# Side-chain swaps in a minibinder for Protein Churchill

The target was Protein Churchill from Neocallimastigaceae.

Target sequence: MCQECVIEVSPDRGNITVESGFYPLNMKKCKNCQTFSTPKTTDYVNDETEDSTSITITYNHTCSKCNHLIASHEYTYQLNDGYHEYTMNCDLCGMGEANVSVLPVDPKKILESYS

Starting minibinder: NSKKERREIYNFVRDQVLEHVKPFPKFDLSEENKERIAKEFLKLLKRVFPASESFIRRIIREGLDEAFRRIREARRQ

Here is the predicted structure of the unmutated complex.
């Protein structure tokens, strides 16, 4: 991981499923070659259980010009108690989570409407 | 602070927004959301480029305008 290639190590992004929010990649120029461009993805691994109830995806962000390792990215998915649970941990993209109901209408949002 | 910096900032802004929005057909294209995104880019890019804040802000807006234009076109089919 290249801490000097990012502005802030692993920024907190909160909810990572966002229809109205946007957070730019928190990158500097590459420490090794000074290129400022979107990194490429290398070493992609998808580790999924047979029933698809748990997925772990890992990959590296590498400089598009010199292949310098910028950050490792970990994305997880788990089906838990009627919710799809997502996490992201990455020094470049940030850290965050999301929970999405398997039902078309989220039971928790129904309860909020009674207040 | 040159033509190279303008190109780097413009491409960074335009392409990240286009790539982010592709999987979200209901992404908010309002002027309010565009301004929020512009402020987030400015916070980052003024720490990366020595150019003036007003120059960076202008190029960010150009990149966002183009990205939103392409997204609107794509949604119209």
């Amino acid at each position: 991981m290249c801490q000097e290639c990012v502005i802030e190590v692993s920024p907190d992004r909160g909810n990572i499923t966002v229809e109205s929010g946007f957070y730019p990649l928190n990158m500097k120029k590459c420490k090794n070659c000074q290129t400022f461009s979107t990194p490429k993805t290398t070493d992609y691994v998808n580790d999924e259980t047979e029933d698809s109830t748990s997925i772990t995806i890992t990959y590296n962000h590498t400089c598009s010009k010199c292949n310098h390792l910028i950050a490792s990215h970990e994305y997880t998915y788990q089906l838990n108690d009627g919710y799809h649970e997502y996490t992201m941990n990455c020094d470049l993209c940030g850290m965050g989570e999301a929970n999405v109901s398997v039902l078309p209408v989220d039971p928790k949002k129904i309860l909020e409407s009674y207040s | 602070n040159s033509k190279k910096e303008r190109r780097e900032i413009y491409n960074f802004v335009r392409d990240q927004v286009l790539e982010h929005v592709k999987p979200f057909p209901k992404f908010d294209l309002s002027e309010e959301n565009k301004e929020r995104i512009a402020k987030e880019f400015l916070k980052l890019l003024k720490r990366v480029f020595p150019a003036s804040e007003s120059f960076i802000r202008r190029i960010i807006r150009e990149g966002l305008d183009e990205a939103f234009r392409r997204i609107r076109e794509a949604r119209r089919q």

Every structure and binding change described here was predicted by computer, and none was measured.

## 1. F12Y+D28E

In the starting binder, Phe12 on the first helix rested against the target's Met27 and Phe36, while loop residue Asp28 only grazed the target's Glu19 and Ser20. The predicted effect of F12Y+D28E on binding was negative.

The variant had no reliable pose from which to read contacts. Tyrosine's hydroxyl may have been costly to bury among nonpolar neighbors, but either swap could have been responsible.

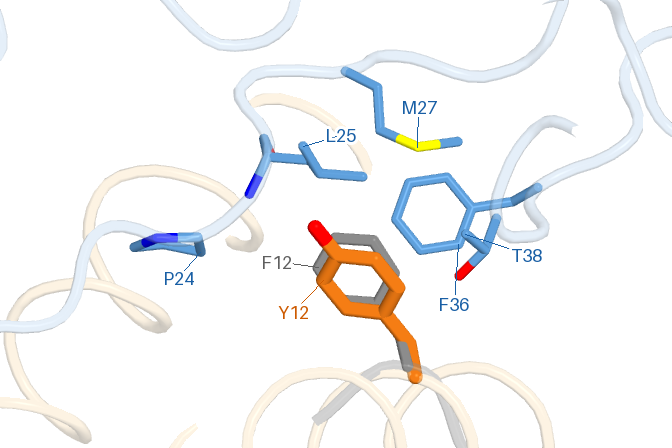
F12Y overlaid on the earlier pose, with the old side chain in gray, the new one in orange, and target residues including Met27 and Phe36 in blue. These views use one predicted model apiece and draw its polar contacts as dashes; only those that persist from model to model count as bonds in the text.

## 2. R47W

Next came R47W, which replaced a second-helix arginine that lay against the target's Ile7. It was predicted to hurt binding.

The binder's placement became uncertain. An arginine can lay its flexible stem along an isoleucine while keeping its charge in water, and a broad, rigid tryptophan may not have fitted the same space.

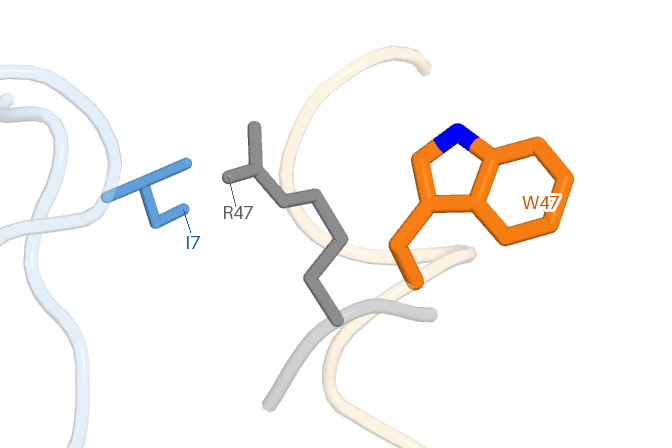
R47W beside the target's Ile7.

## 3. Q16E+F27M

The binder's Gln16 touched the target's Phe22 and Leu25 and hydrogen-bonded to the latter's backbone. Binder Phe27 brushed the target's Val18, Glu19 and Phe22. According to the prediction, the Q16E+F27M variant bound worse than the current lead, still the starting design.

No dependable pose emerged. Glutamate lacks glutamine's hydrogen-bond donor and brings a charge that is costly to bury, a plausible explanation that could not be separated from any effect of F27M.

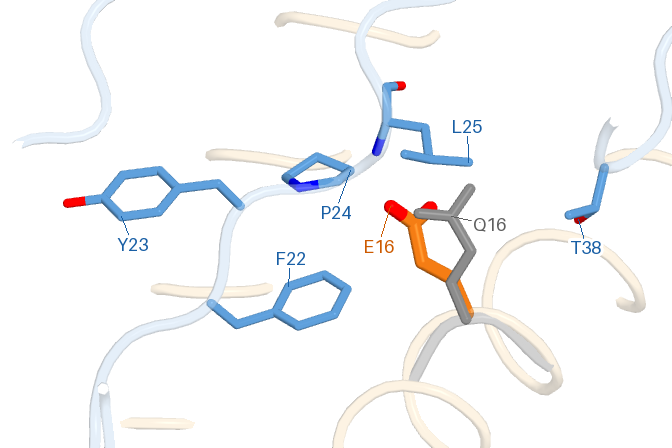
Q16E overlaid on the earlier pose, near the target's Phe22, Leu25 and Thr38.

## 4. Q16Y+D28V

This variant put tyrosine in place of binder Gln16, the neighbor of target Phe22 and Leu25, and valine in place of binder Asp28, which skimmed target Glu19 and Ser20. The computed effect on binding was negative.

The complex could not be modelled with confidence. An aromatic ring may have been too bulky for glutamine's spot, though the loop swap could also have contributed.

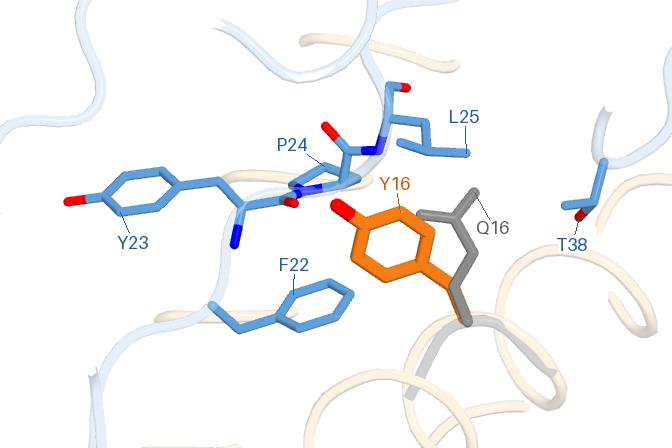
Q16Y superimposed on the earlier pose, with the target's Phe22, Pro24 and Leu25.

## 5. F49Y

F49Y added a hydroxyl to a binder loop residue that leaned on the target's Lys29 and Phe36. This small addition was predicted to weaken binding.

With no trustworthy pose, contacts could not explain the result. Perhaps the tip of the ring sat where a polar group would lose water without finding a partner.

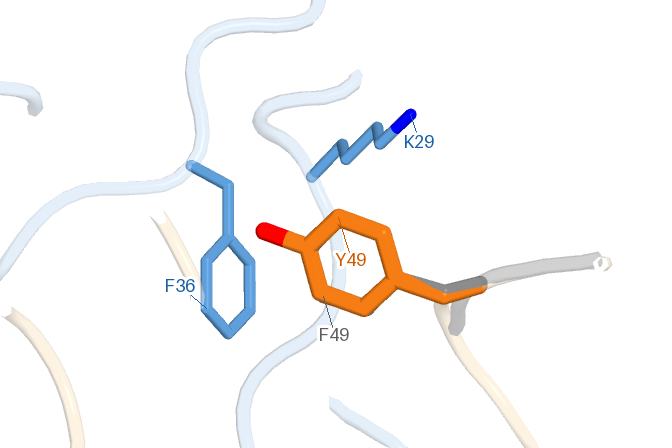
F49Y laid onto the earlier pose beside the target's Lys29 and Phe36.

## 6. Q16K+F27K

Lysines replaced binder Gln16, with its hydrogen bond to the target's Leu25 backbone, and binder Phe27, at the fringe of target Val18, Glu19 and Phe22. In the prediction, this variant bound far worse than the current lead.

Its position on the target was unresolved. Both swaps put positive charge near nonpolar side chains, which probably offered little compensation for stripping water from a lysine.

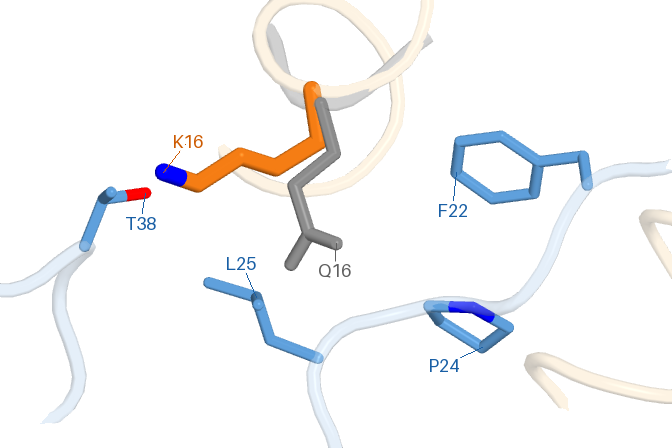
Q16K overlaid on the earlier pose among the target's Phe22, Pro24, Leu25 and Thr38.

## 7. P23I

Pro23, at the end of the binder's first helix, had no consistent contact with the target. The predicted effect of P23I on binding was positive, and this variant became the current lead.

Ile23 settled against the target's Tyr44 and Tyr59, so the gain likely came from covering aromatic surface with a branched hydrocarbon. Other contacts shifted too: binder Phe12 left target Met27, met Ser37 and Thr38, and gained a backbone hydrogen bond to Thr38. Binder Leu45 lost touch with target Phe36.

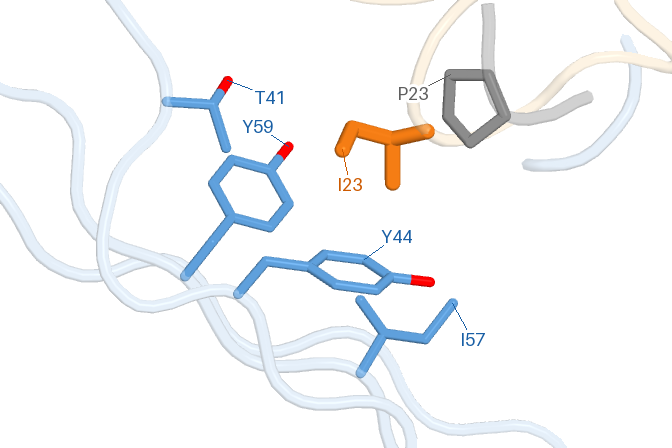
P23I, with the old binder laid onto the new pose, near the target's Thr41, Tyr44, Ile57 and Tyr59.

## 8. D28V

Then came D28V alone, on the lead carrying P23I, where binder Asp28 rested on the target's Ser20. It left predicted binding about the same, and was not kept.

Val28 touched the same serine. Apparently this loop contact did not depend on a negative charge.

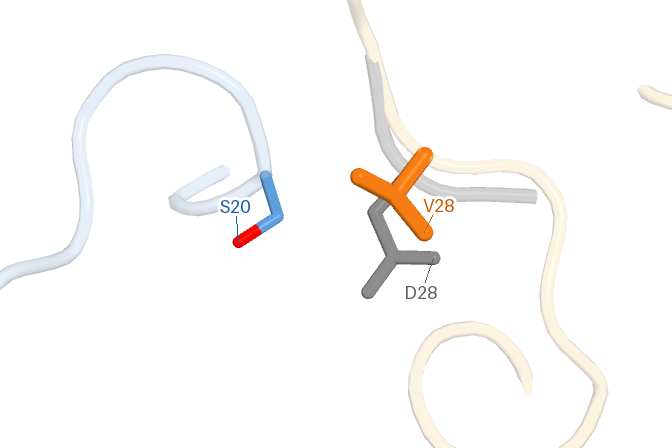
D28V next to the target's Ser20.

## 9. F24L

Phe24, in the loop after the binder's first helix, lay against Tyr75 on a target strand. According to the prediction, the F24L variant bound worse than the current lead.

Leu24 no longer met that tyrosine and only skimmed the target's Glu19, although binder Phe12 regained target Met27. Being hydrophobic was apparently not enough here: the position seemed to need the reach and flat face of a ring.

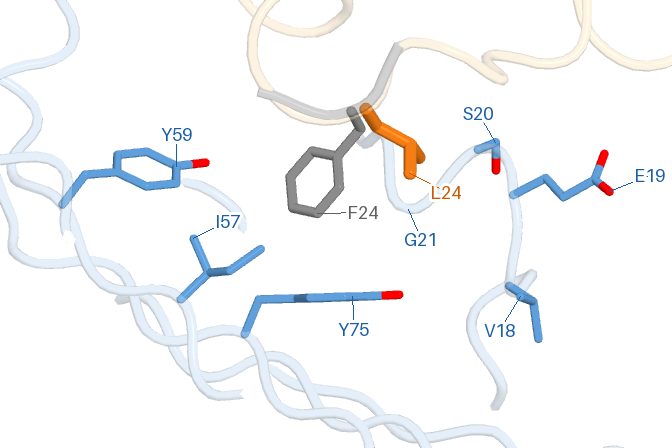
F24L with target residues including Glu19, Ile57, Tyr59 and Tyr75.

## 10. F27M+L44N

Binder Phe27 now sat against the target's Phe22, while Leu44 on the second helix touched the target's Ile7, Pro24 and Asn26. The modelled effect of F27M+L44N on binding was positive, and both swaps joined P23I in the current lead.

Met27 kept the Phe22 contact. Asn44 stayed against Ile7 and hydrogen-bonded to the target's Leu25 backbone. Elsewhere, binder Gln16 gained a backbone hydrogen bond to target Thr38, binder Ile23 reached target Thr41, and target Phe36 traded binder Glu8 for Leu45.

Loops often leave backbone groups free to pair with an amide, which makes Asn44 an appealing explanation. Neither swap was tested alone, however, so the credit belonged to the pair.

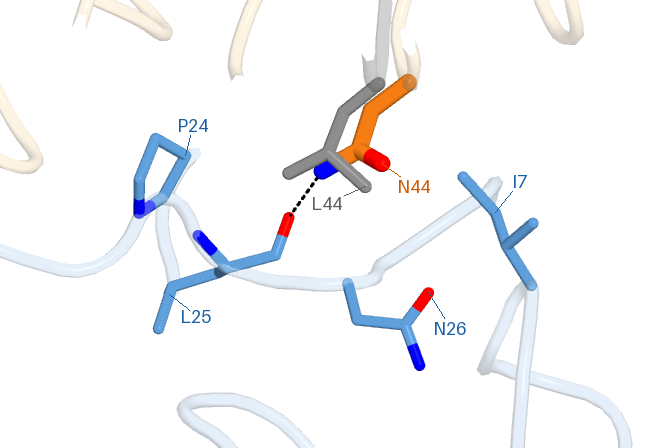
L44N among the target's Ile7, Pro24, Leu25 and Asn26.

## 11. F12Y+D15E

The next pair, F12Y+D15E, changed the first helix. Binder Phe12 contacted the target's Phe36, Ser37 and Thr38, with a backbone hydrogen bond to Thr38, which binder Asp15 also touched. Together the swaps were predicted to hurt binding.

Both new residues kept those contacts, and Tyr12 added a hydrogen bond to the target's Leu25 backbone. But hydrogen bonds from binder Gln16 to target Thr38 and from binder Glu19 to target Thr41 disappeared. Accommodating the larger side chains may have nudged the helix, costing more than the new bond was worth.

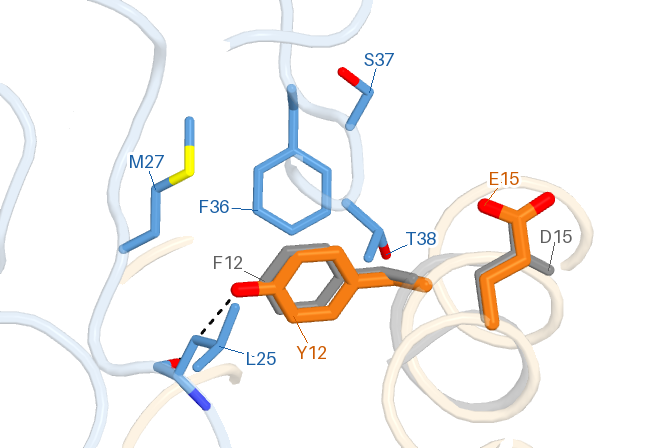
F12Y+D15E with the target's Leu25, Phe36, Ser37 and Thr38.

## 12. H20Y

The binder's His20 lay against target Phe22 and hydrogen-bonded to the backbone of target Gly21. By the prediction, the H20Y variant bound about as well as the current lead, which stayed in place.

Tyr20 touched the target's Ser20, Gly21 and Phe22 and hydrogen-bonded to the Ser20 and Gly21 backbone, while binder Leu45 lost target Phe36. The added bonding may simply have replaced equally good bonds to water.

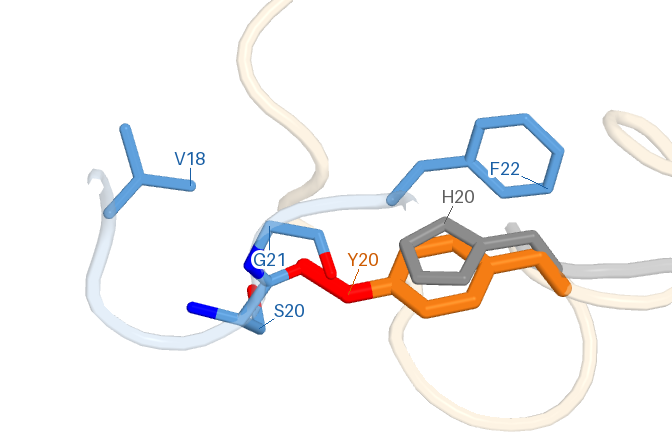
H20Y beside the target's Val18, Ser20, Gly21 and Phe22.

## 13. I23W+E40W

Binder Ile23 nestled among the target's Thr41, Tyr44 and Tyr59. On the second helix, Glu40 formed a salt bridge with target Arg13 and touched target Pro24. The predicted effect of changing both to tryptophan was strongly negative.

No convincing pose was found. Trp23 may have overfilled a site suited to isoleucine, and an uncharged Trp40 could not make the salt bridge. Either or both could account for the drop.

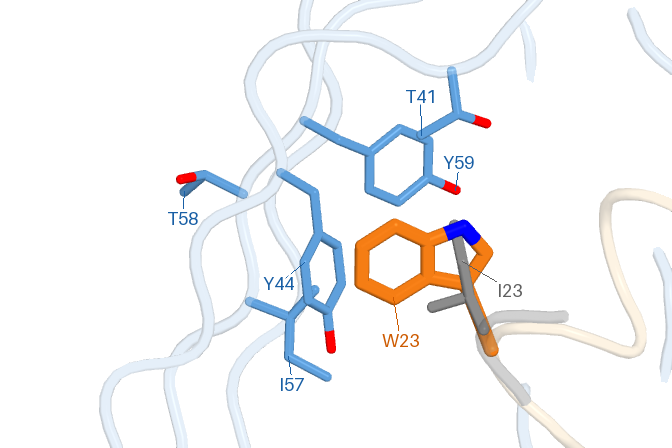
I23W laid onto the earlier pose, with the target's Thr41, Tyr44, Ile57 and Tyr59.

## 14. Q16S

Q16S shortened a binder residue that touched the target's Phe22, Leu25 and Thr38, with hydrogen bonds to the Leu25 backbone and to Thr38. The swap was predicted to help binding, and it was added to the current lead.

Ser16 kept only a contact with Leu25 and neither hydrogen bond, but binder Phe12 now reached that leucine too. A small residue may have let the helix sit more comfortably against the target loop. That would also fit the poorer predictions for the paired variants carrying glutamate, tyrosine or lysine here.

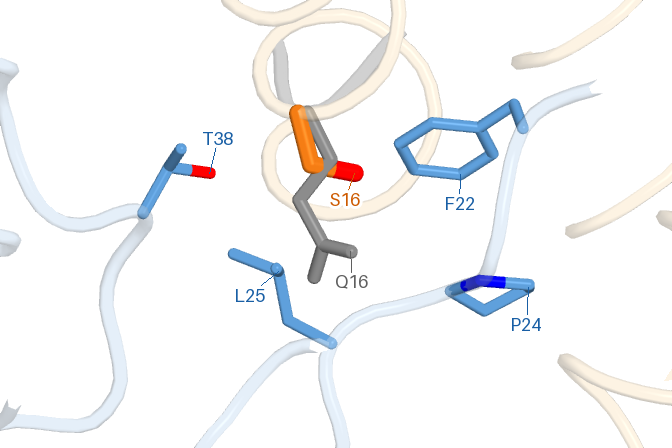
Q16S near the target's Phe22, Pro24, Leu25 and Thr38.

## 15. S16R+H20F

In the updated lead, binder Ser16 touched target Leu25, and binder His20 touched target Phe22. According to the prediction, the S16R+H20F variant bound far worse than the current lead.

Arg16 contacted the target's Phe22 and Leu25 and hydrogen-bonded to its Tyr23 backbone, while Phe20 met target Gly21 and Phe22. However, binder Asp28 lost target Ser20, and binder Asn44 lost target Ile7. Since position 20 had tolerated tyrosine, the long, charged arginine was the likelier cause, though it was not tested alone.

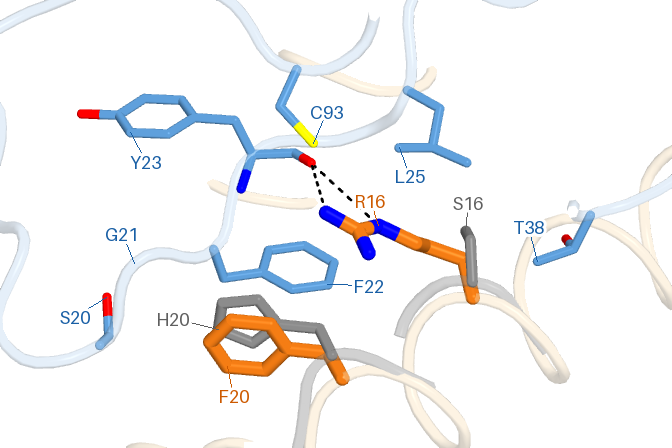
S16R+H20F with target residues including Gly21, Phe22, Tyr23 and Leu25.

## 16. E8Y

Glu8, early in the binder's first helix, made only glancing contact with the target's Phe36. The computed effect of E8Y on binding was roughly neutral, and the lead was unchanged.

Tyr8 likewise just brushed Phe36. The position probably lay too far toward the rim for the rings to pack together.

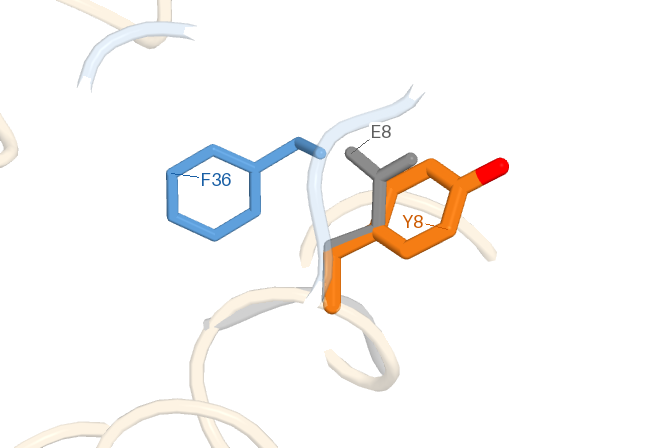
E8Y near the target's Phe36.

## 17. D28E

D28E, now on its own, lengthened the binder loop residue that rested on target Ser20. It made little difference to predicted binding and was not carried forward.

Glu28 lay against the target's Glu19, with a hydrogen bond between their backbones, and binder Ser16 gained a hydrogen bond to target Thr38. Together with D28V, this suggested a tolerant position. It also cast suspicion on F12Y and Q16Y in variants 1 and 4, although those were built on the starting design.

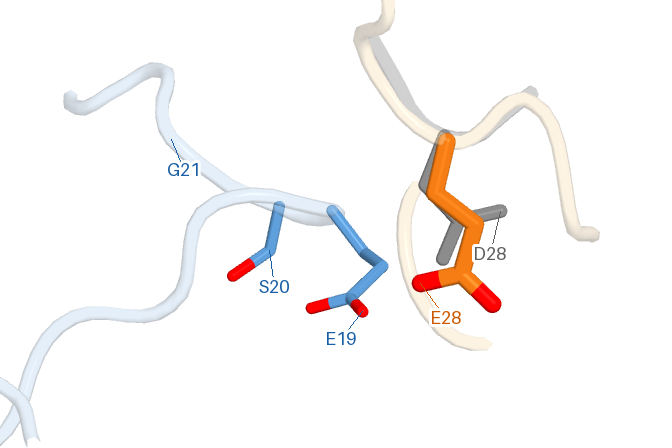
D28E beside the target's Glu19, Ser20 and Gly21.

## 18. E19V

The binder's own Glu19, on the first helix, hydrogen-bonded to Thr41 on a target strand. As modelled, the E19V variant bound much like the current lead and did not replace it.

Val19 lost the bond and only grazed the target's Thr38 and Thr41. That bond was probably worth little, perhaps because water could satisfy both partners.

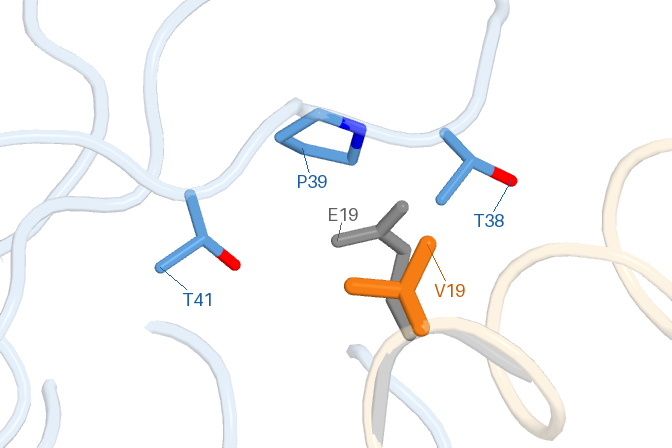
E19V with the target's Thr38, Pro39 and Thr41.

## The final design

The best design combined Q16S+P23I+F27M+L44N. It was predicted to bind far better than the starting design, and its interface was modelled with confidence.

Final sequence: NSKKERREIYNFVRDSVLEHVKIFPKMDLSEENKERIAKEFLKNLKRVFPASESFIRRIIREGLDEAFRRIREARRQ

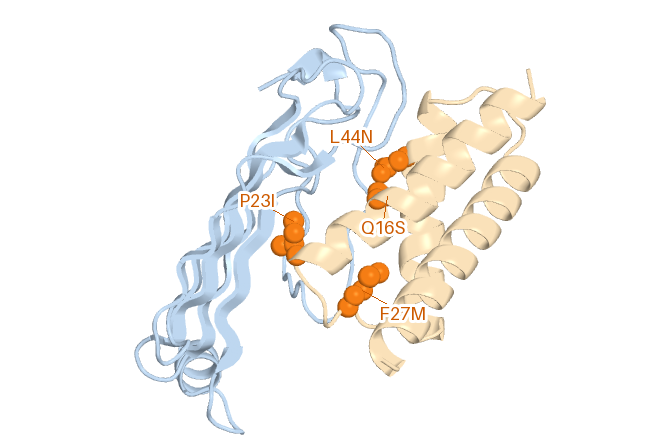
The whole final complex, with the target in pale blue, the binder in pale orange and the side chains that differ from the start as orange spheres.

## What this target wants from a binder

The predictions favored nonpolar cover for the target's loops. Binder Val17, His20, Met27, Ile37 and Phe41 gathered around target Phe22, while binder Phe12, Val48 and Phe49 covered target Phe36, though several of these positions were never varied. They also favored reaching the target's strands, with a medium-sized branched residue at binder position 23 against target Ile57 and Tyr59, and an aromatic ring at 24 against target Tyr75.

Near the target's Leu25, the preference was for a small side chain at binder position 16. An amide at 44 that could bond to the target backbone was favored in combination with methionine at 27. Binder Glu40 seemed worth keeping opposite target Arg13, although it was only changed as part of a pair. Binder positions 8, 19, 20 and 28 accepted the single swaps tried without a clear gain.

The predictions argued against leucine at binder position 24, tryptophan at 47 and tyrosine at 49. Paired swaps also warned, less directly, against bulk or charge at 16, tyrosine at 12, lysine at 27 and tryptophans at 23 and 40. Overall, they favored side chains of a fitting size and shape more consistently than extra hydrogen bonds.